The target is ThiS, a small sulfur-carrier protein of thiamine biosynthesis, from Calderihabitans maritimus.

Target sequence: MKVTVNGKVVELRQGMTVLEYLREKKVNPDGVIVVYNSDVLNREDWDATVLKEEDTVEILTMMGGG

The starting binder is a helical minibinder of 91 residues: QRERRALAFLLSLVMVVLRLMEREVKSPEDRRISKKTVKKFMRLARKLYDSSDGSGISEPEFRRLQAVLEEAANSGESFEELKRRLRALVQ

Predicted starting complex, target first:
């Protein structure tokens, strides 16, 4: 299945969740905001959100902790 | 150092908005941005700002982004013009 992540098309297995994608990419969950199909996806919804053909995901890194 | 963090996050926010808007503007017949599209992305920009909770974007910086988007909604300017104006915010 093809999904666009940060403007780049990637091939993913069927049934992969947003949480699983973030884990495979070793993304720090405390440091990012996820936009799923143009809507902010709350962290509590990551494991229930199954990626589908032609979905878009934007991952914004918060630079920050102070 | 907070100013550097704010600029980096503002850049990320602008780039996400631009990428998503560009996908919507890819309609073959329409090079102008509809008011509906601009309002959608103003709402997204607001959600991203609110979700960042202390990522360091100042209120003036966020209001400049809002102003650019609001002007686009009112003027009917092209996506290329809007893209130039948004990129200027982060330079």
């Amino acid at each position: 299945m093809k999904v666009t992540v940060n403007g780049k098309v990637v091939e993913l297995r069927q049934g992969m969740t947003v949480l699983e994608y973030l884990r495979e990419k070793k993304v720090n969950p405390d440091g990012v905001i996820v936009v799923y199909n143009s809507d902010v996806l709350n962290r509590e919804d990551w494991d229930a959100t199954v990626l589908k053909e032609e979905d878009t995901v934007e991952i914004l890194t918060m630079m920050g902790g102070g | 150092q907070r100013e550097r963090r704010a600029l980096a996050f503002l850049l990320s926010l602008v780039m996400v908005v631009l990428r998503l808007m560009e996908r919507e503007v890819k309609s073959p017949e329409d090079r102008r941005i509809s008011k509906k599209t601009v309002k959608k992305f103003m709402r997204l920009a607001r959600k991203l700002y609110d979700s960042s909770d202390g990522s360091g974007i100042s209120e003036p910086e966020f209001r400049r982004l809002q102003a650019v988007l609001e002007e686009a909604a009112n003027s009917g300017e092209s996506f290329e013009e809007l893209k130039r104006r948004l990129r200027a915010l982060v330079q």

The target site is a sheet face bearing hydrophobic I33, V35 and L60, bordered by V40, M62 and polar N6, S38, D39 and E58. The binder lays helices 1 and 2 across it, with salt bridges from its R19 to target E58 and its K47 to target D39.

All structures here are computed, and effects on binding are inferred from them rather than measured. Each round mutates the baseline, the best binder so far, and is compared with it.

## Round 1

L13W/R19H/K47I is predicted to diminish binding sharply. No reliable pose emerges. The mutations remove the side chains behind both salt bridges, to target E58 and D39, and add a bulky ring where L13 grazes target L60. Any of these could be responsible.

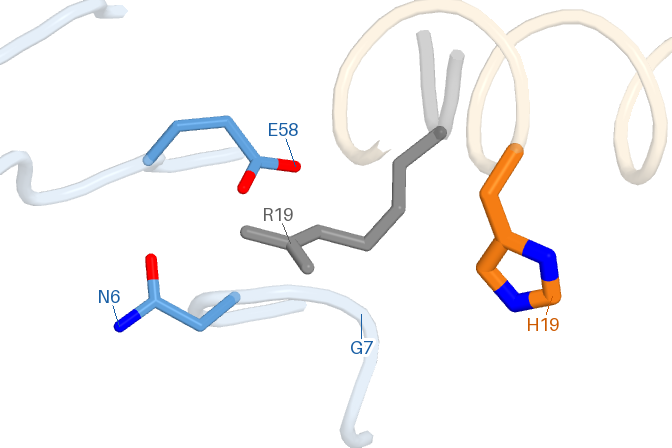
R19H near target N6, G7 and E58, overlaid on the baseline pose, with the old side chain gray, the new one orange and target residues blue. Each close-up shows one of several predicted models, with close polar atoms joined by dashes; a bond that most other predictions lack is treated as absent in the text.

## Round 2

L13E/L20A underperforms badly in silico. The model cannot place the binder with confidence. Alanine offers little of the surface that L20 rests against target S38 and E58, and glutamate may bring an unwelcome charge near hydrophobic target L60.

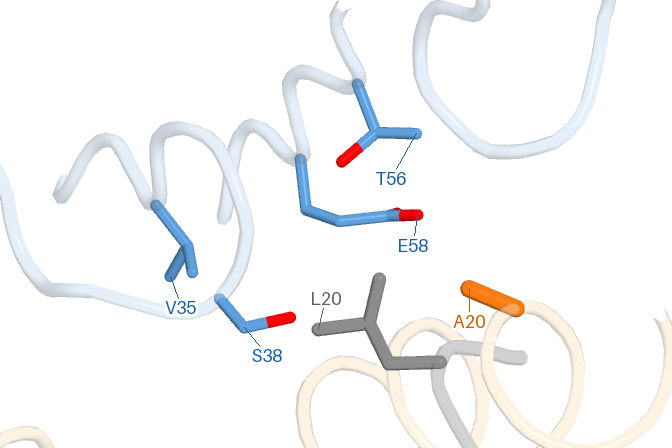
L20A overlaid on the baseline pose, with target V35, S38, T56 and E58.

## Round 3

S12Q/S52A is predicted to boost binding greatly and becomes the baseline. On helix 1, S12 only brushes target L60, whereas the longer Q12 lies against target L60 and T61 and hydrogen-bonds to the T61 backbone. Binder L48 also gains target V35. Loop position 52 stays marginal, so glutamine's reach is the likelier cause, though it is not tested alone.

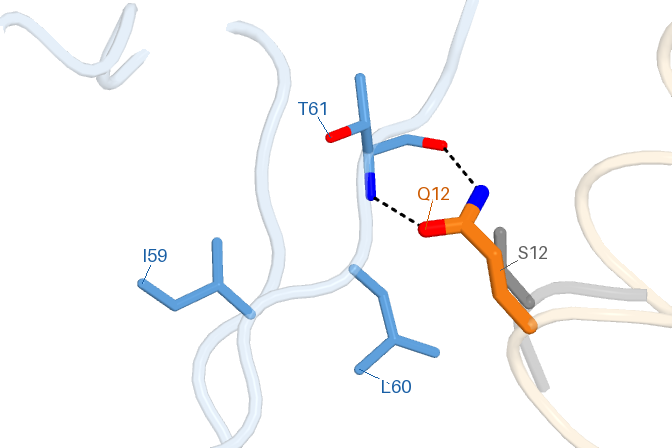
S12Q beside target I59, L60 and T61.

## Round 4

R5H/F9Q falls far below the baseline in silico. Both new helix 1 residues hydrogen-bond to the target backbone, H5 at M63 and Q9 at T61 and M63. However, F9's packing against target I33, L60, T61 and M62 disappears. Polar bonds seem a poor trade for an aromatic ring covering this largely hydrophobic patch.

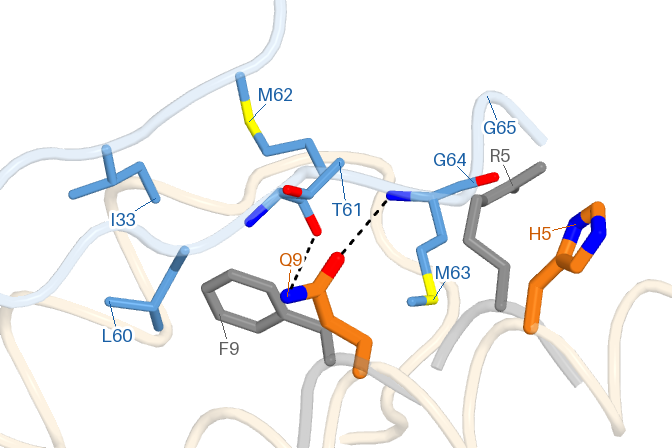
F9Q and R5H with target I33, L60 and the stretch from T61 to G65.

## Round 5

Q1S/Y49V/I57V outperforms the baseline in silico and replaces it. None of the new residues keeps a steady hold on the target, and of the old ones only Q1 skims it, at G66. Binder Q12 gains another hydrogen bond to target T61, so the benefit may be indirect, through how the helices settle.

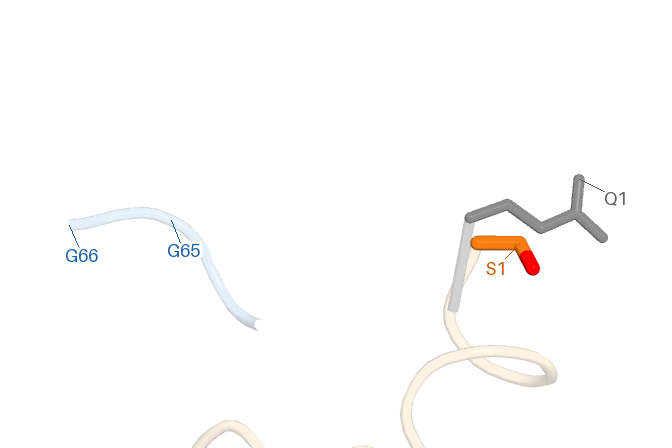
Q1S near target G65 and G66.

## Round 6

With R5L/R19K, predicted binding drops steeply. K19 keeps the salt bridge to target E58 but loses arginine's packing on target N6, while position 5 stays peripheral. Binder K47 regains its bridge to target D39, but Q12 loses its extra bond to target T61. Charge alone may be insufficient at position 19.

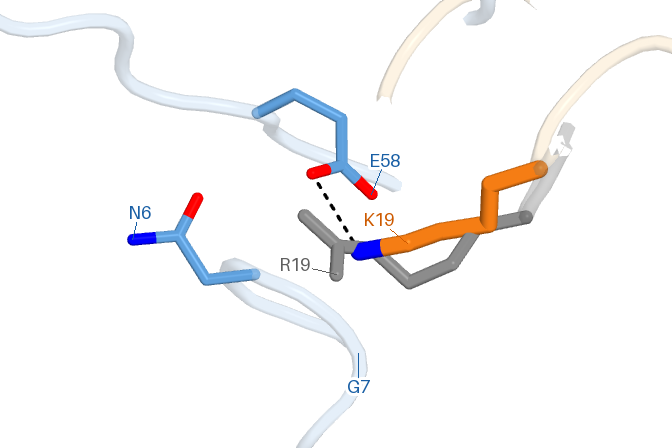
R19K with target N6, G7 and E58.

## Round 7

R4T/R5P is predicted to diminish binding. Position 4 has no lasting target contact either way, and P5 sits closer against target M63 than arginine does. Binder Q12 again loses its extra bond to target T61, perhaps because proline disturbs the start of helix 1.

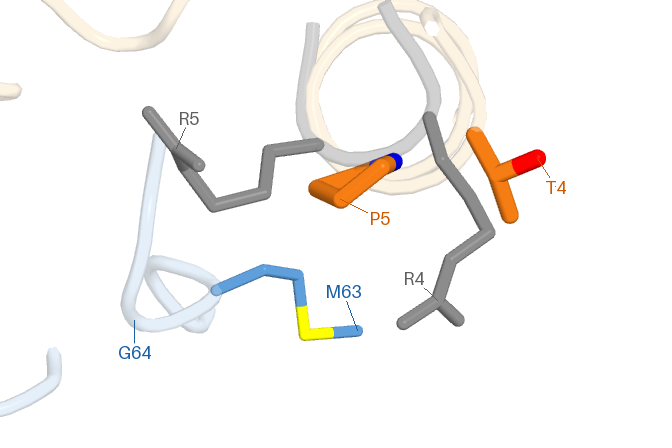
R5P and R4T near target M63 and G64.

## Round 8

F9V/L44M/K47A underperforms by a wide margin in silico. The complex has no dependable pose. Valine is probably too short to span target I33, L60 and M62 as F9 does. Helix 2 changes too, giving up the lysine that lies on target V40 and swapping the leucine near target V35, so the causes are entangled.

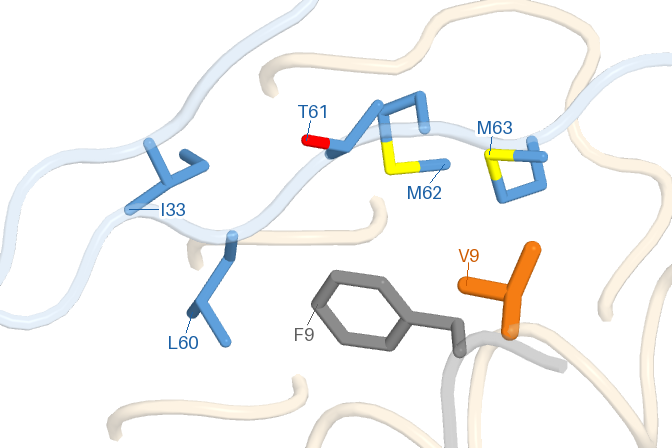
F9V with target I33 and L60 through M63.

## Round 9

A8E/V25A/V90T is predicted to weaken binding substantially. A8 rests on target M63, and the charged E8 does not. Positions 25 and 90 have no steady contact, yet the interface shifts: binder F9 loses target I33 and L48 loses target V35. New contacts from binder R19 to target G7 and A52 to target I33 apparently fail to compensate.

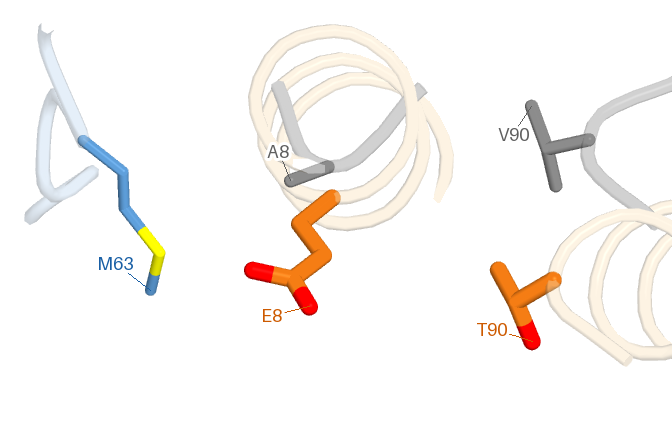
A8E and V90T, with target M63.

## Round 10

L20Q/A52W fares much worse than the baseline in silico. Q20 adds a hydrogen bond to target S38 but gives up leucine's packing on target E58. W52 reaches only target M62, as alanine already does. Close packing may matter more than a polar bond at position 20, although the tryptophan could also be costly.

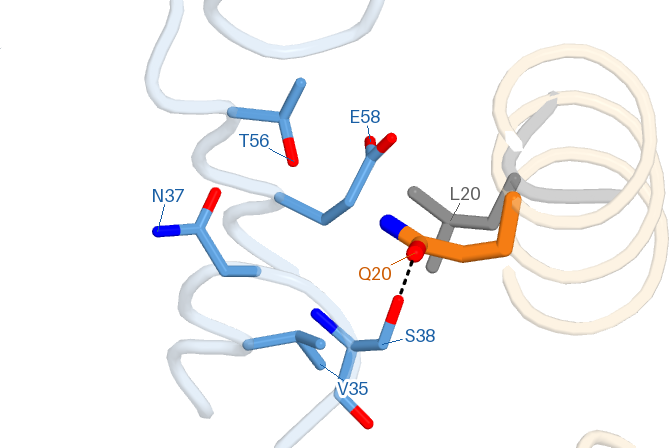
L20Q among target V35, N37, S38, T56 and E58.

## Round 11

R19H/D53L is predicted to diminish binding severely. The binder's placement becomes uncertain. Histidine is shorter than arginine and mostly neutral, making it an unlikely substitute in the bridge to target E58. Loop residue D53 only grazes target M62, but its replacement may contribute.

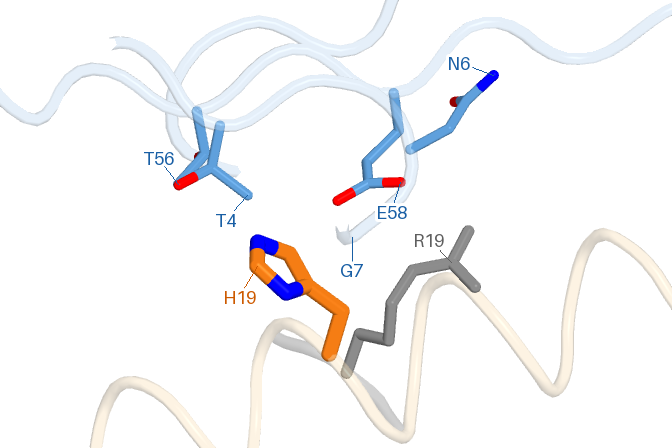
R19H with target T4, N6, G7, T56 and E58.

## Round 12

R19W/L44H strongly underperforms in silico. The prediction settles on no trustworthy pose. Tryptophan supplies bulk without a charge to pair with target E58, and histidine puts a polar ring where L44 lightly meets target V35, S38 and V40.

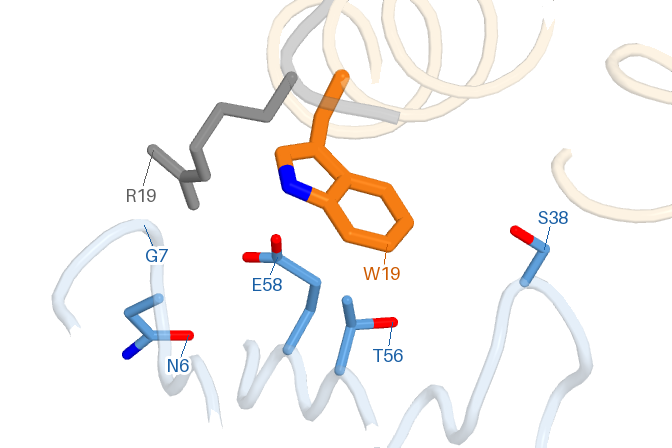
R19W overlaid on the baseline pose, with target N6, G7, S38, T56 and E58.

## Round 13

For R4V/K40T, the predicted loss of binding is large. V4 picks up a faint contact with target M63, and T40 on helix 2 drops lysine's faint contact with target S38. These small changes do not explain the result.

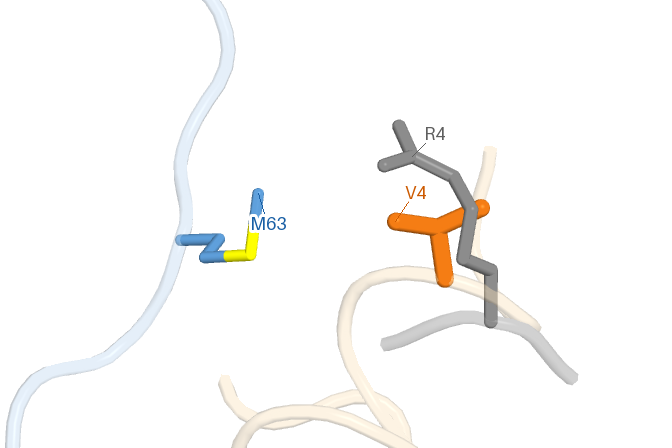
R4V near target M63.

## Round 14

F9Y/Q12E is predicted to cut binding drastically. No convincing complex forms in the model. Tyrosine adds a hydroxyl at the hydrophobic patch of target I33, L60 and M62. Glutamate keeps glutamine's shape but lacks its amide hydrogen-bond donor, which may undo the bonding to target T61.

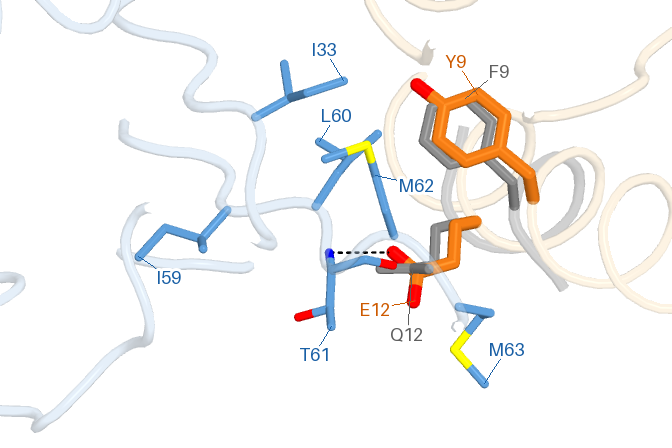
F9Y and Q12E with target I33 and I59 through M63.

## Round 15

A8T/L20M/K47L underperforms in silico. T8 loses target M63, M20 keeps target S38 but loses E58, and L47 lies on target V40 as lysine does. The lost packing plausibly explains the decline, and it echoes round 10, where position 20 also leaves target E58.

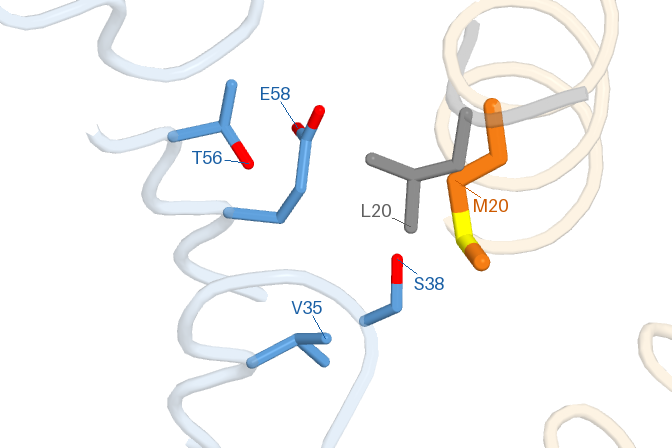
L20M with target V35, S38, T56 and E58.

## Round 16

Predicted binding plunges with L13I/R19E/A52E. The pose cannot be assigned reliably. E19 would face target E58 with a like charge, turning attraction into repulsion. E52 also brings a charge beside target M62, while I13 is a milder change near target L60.

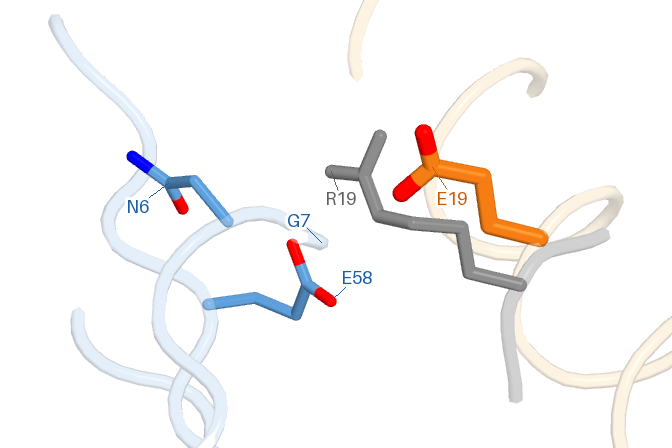
R19E with target N6, G7 and E58.

## Round 17

F9L/R23F trails the baseline heavily in silico. Its binding geometry is unresolved. Leucine stays hydrophobic but lacks F9's broad ring, and phenylalanine replaces the arginine lying against polar target T56. Every replacement of F9 has accompanied a large decline, though always with other mutations.

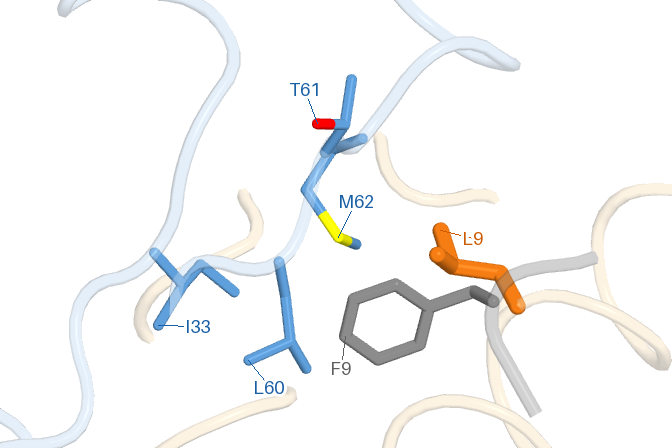
F9L with target I33, L60, T61 and M62.

## Round 18

R5K/R19K/S51T is predicted to diminish binding. K19 bridges to target E58 and hydrogen-bonds to the target N6 backbone, K5 rests on target M63, and T51 retains target I33. These contacts give no clear reason for the decline. Of the replacements tried at position 19, only lysine comes with a well-defined pose, suggesting that positive charge helps anchor the binder.

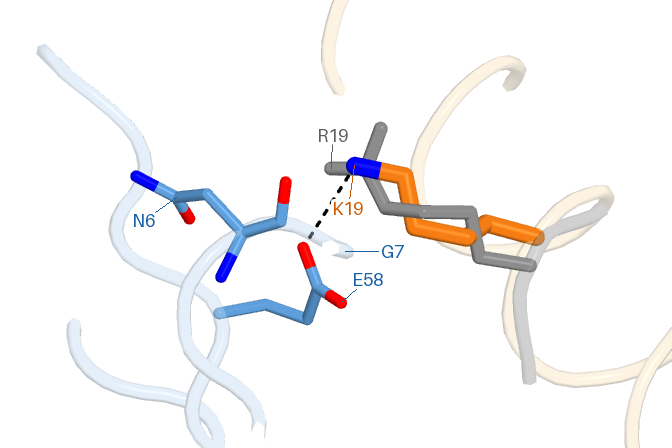
R19K beside target N6, G7 and E58.

## Round 19

L48I/F62W is predicted to boost binding and is carried forward. On helix 2, I48 keeps target V35 and L60 but releases V40. Binder L44 now packs against target S38 and D39, and K47 bridges to target D39, while binder A8 loses target M63 and F9 and S51 lose target I33. The branched isoleucine may reseat helix 2, though W62, on helix 3 without steady target contact, could act through the fold.

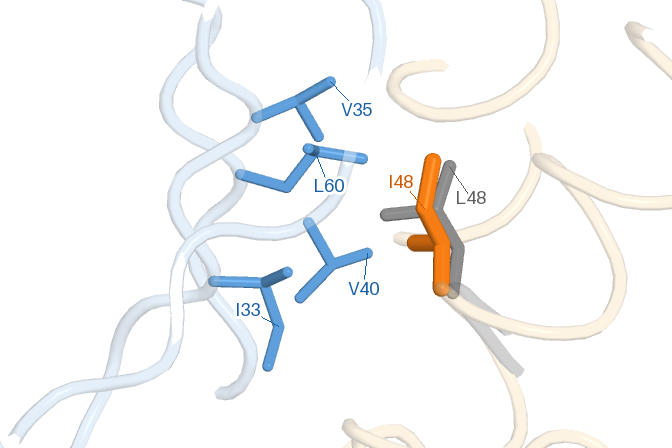
L48I with target I33, V35, V40 and L60.

## The resulting design

The best design carries Q1S/S12Q/L48I/Y49V/S52A/I57V/F62W from rounds 3, 5 and 19. It far outperforms the start in silico, and its interface is predicted with confidence.

Final sequence: SRERRALAFLLQLVMVVLRLMEREVKSPEDRRISKKTVKKFMRLARKIVDSADGSGVSEPEWRRLQAVLEEAANSGESFEELKRRLRALVQ

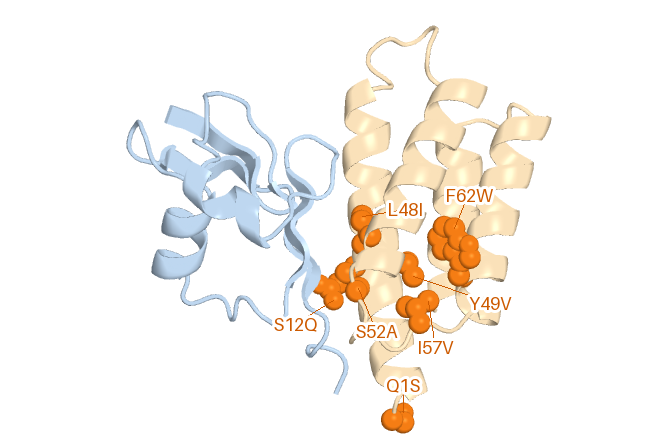
The final complex, with the target pale blue, the binder pale orange and side chains that differ from the start as orange spheres.

## What the target wants

The predictions favor hydrophobic cover around target L60: phenylalanine at binder position 9, which also reaches target T61 and M62, valine at 16, and isoleucine at 48, which also meets target V35. A small alanine at 52 lies against target I33 and M62.

At the polar rim, they favor glutamine at binder position 12 to bond with the target T61 backbone, and arginine at 19 to pair with target E58 while resting on N6 and G7. Binder L20 packs against target S38 and E58, and R23 against target T56. On helix 2, L44 covers target V35, S38 and D39, and K47 supplies a positive charge for target D39.

Because mutations always come in groups, these preferences are inferences. The models argue against shrinking F9 or making it polar, removing or reversing the charge at 19, and placing acids at binder positions 8, 12, 13 or 52. They also discourage trading the packing of F9 or L20 for new hydrogen bonds.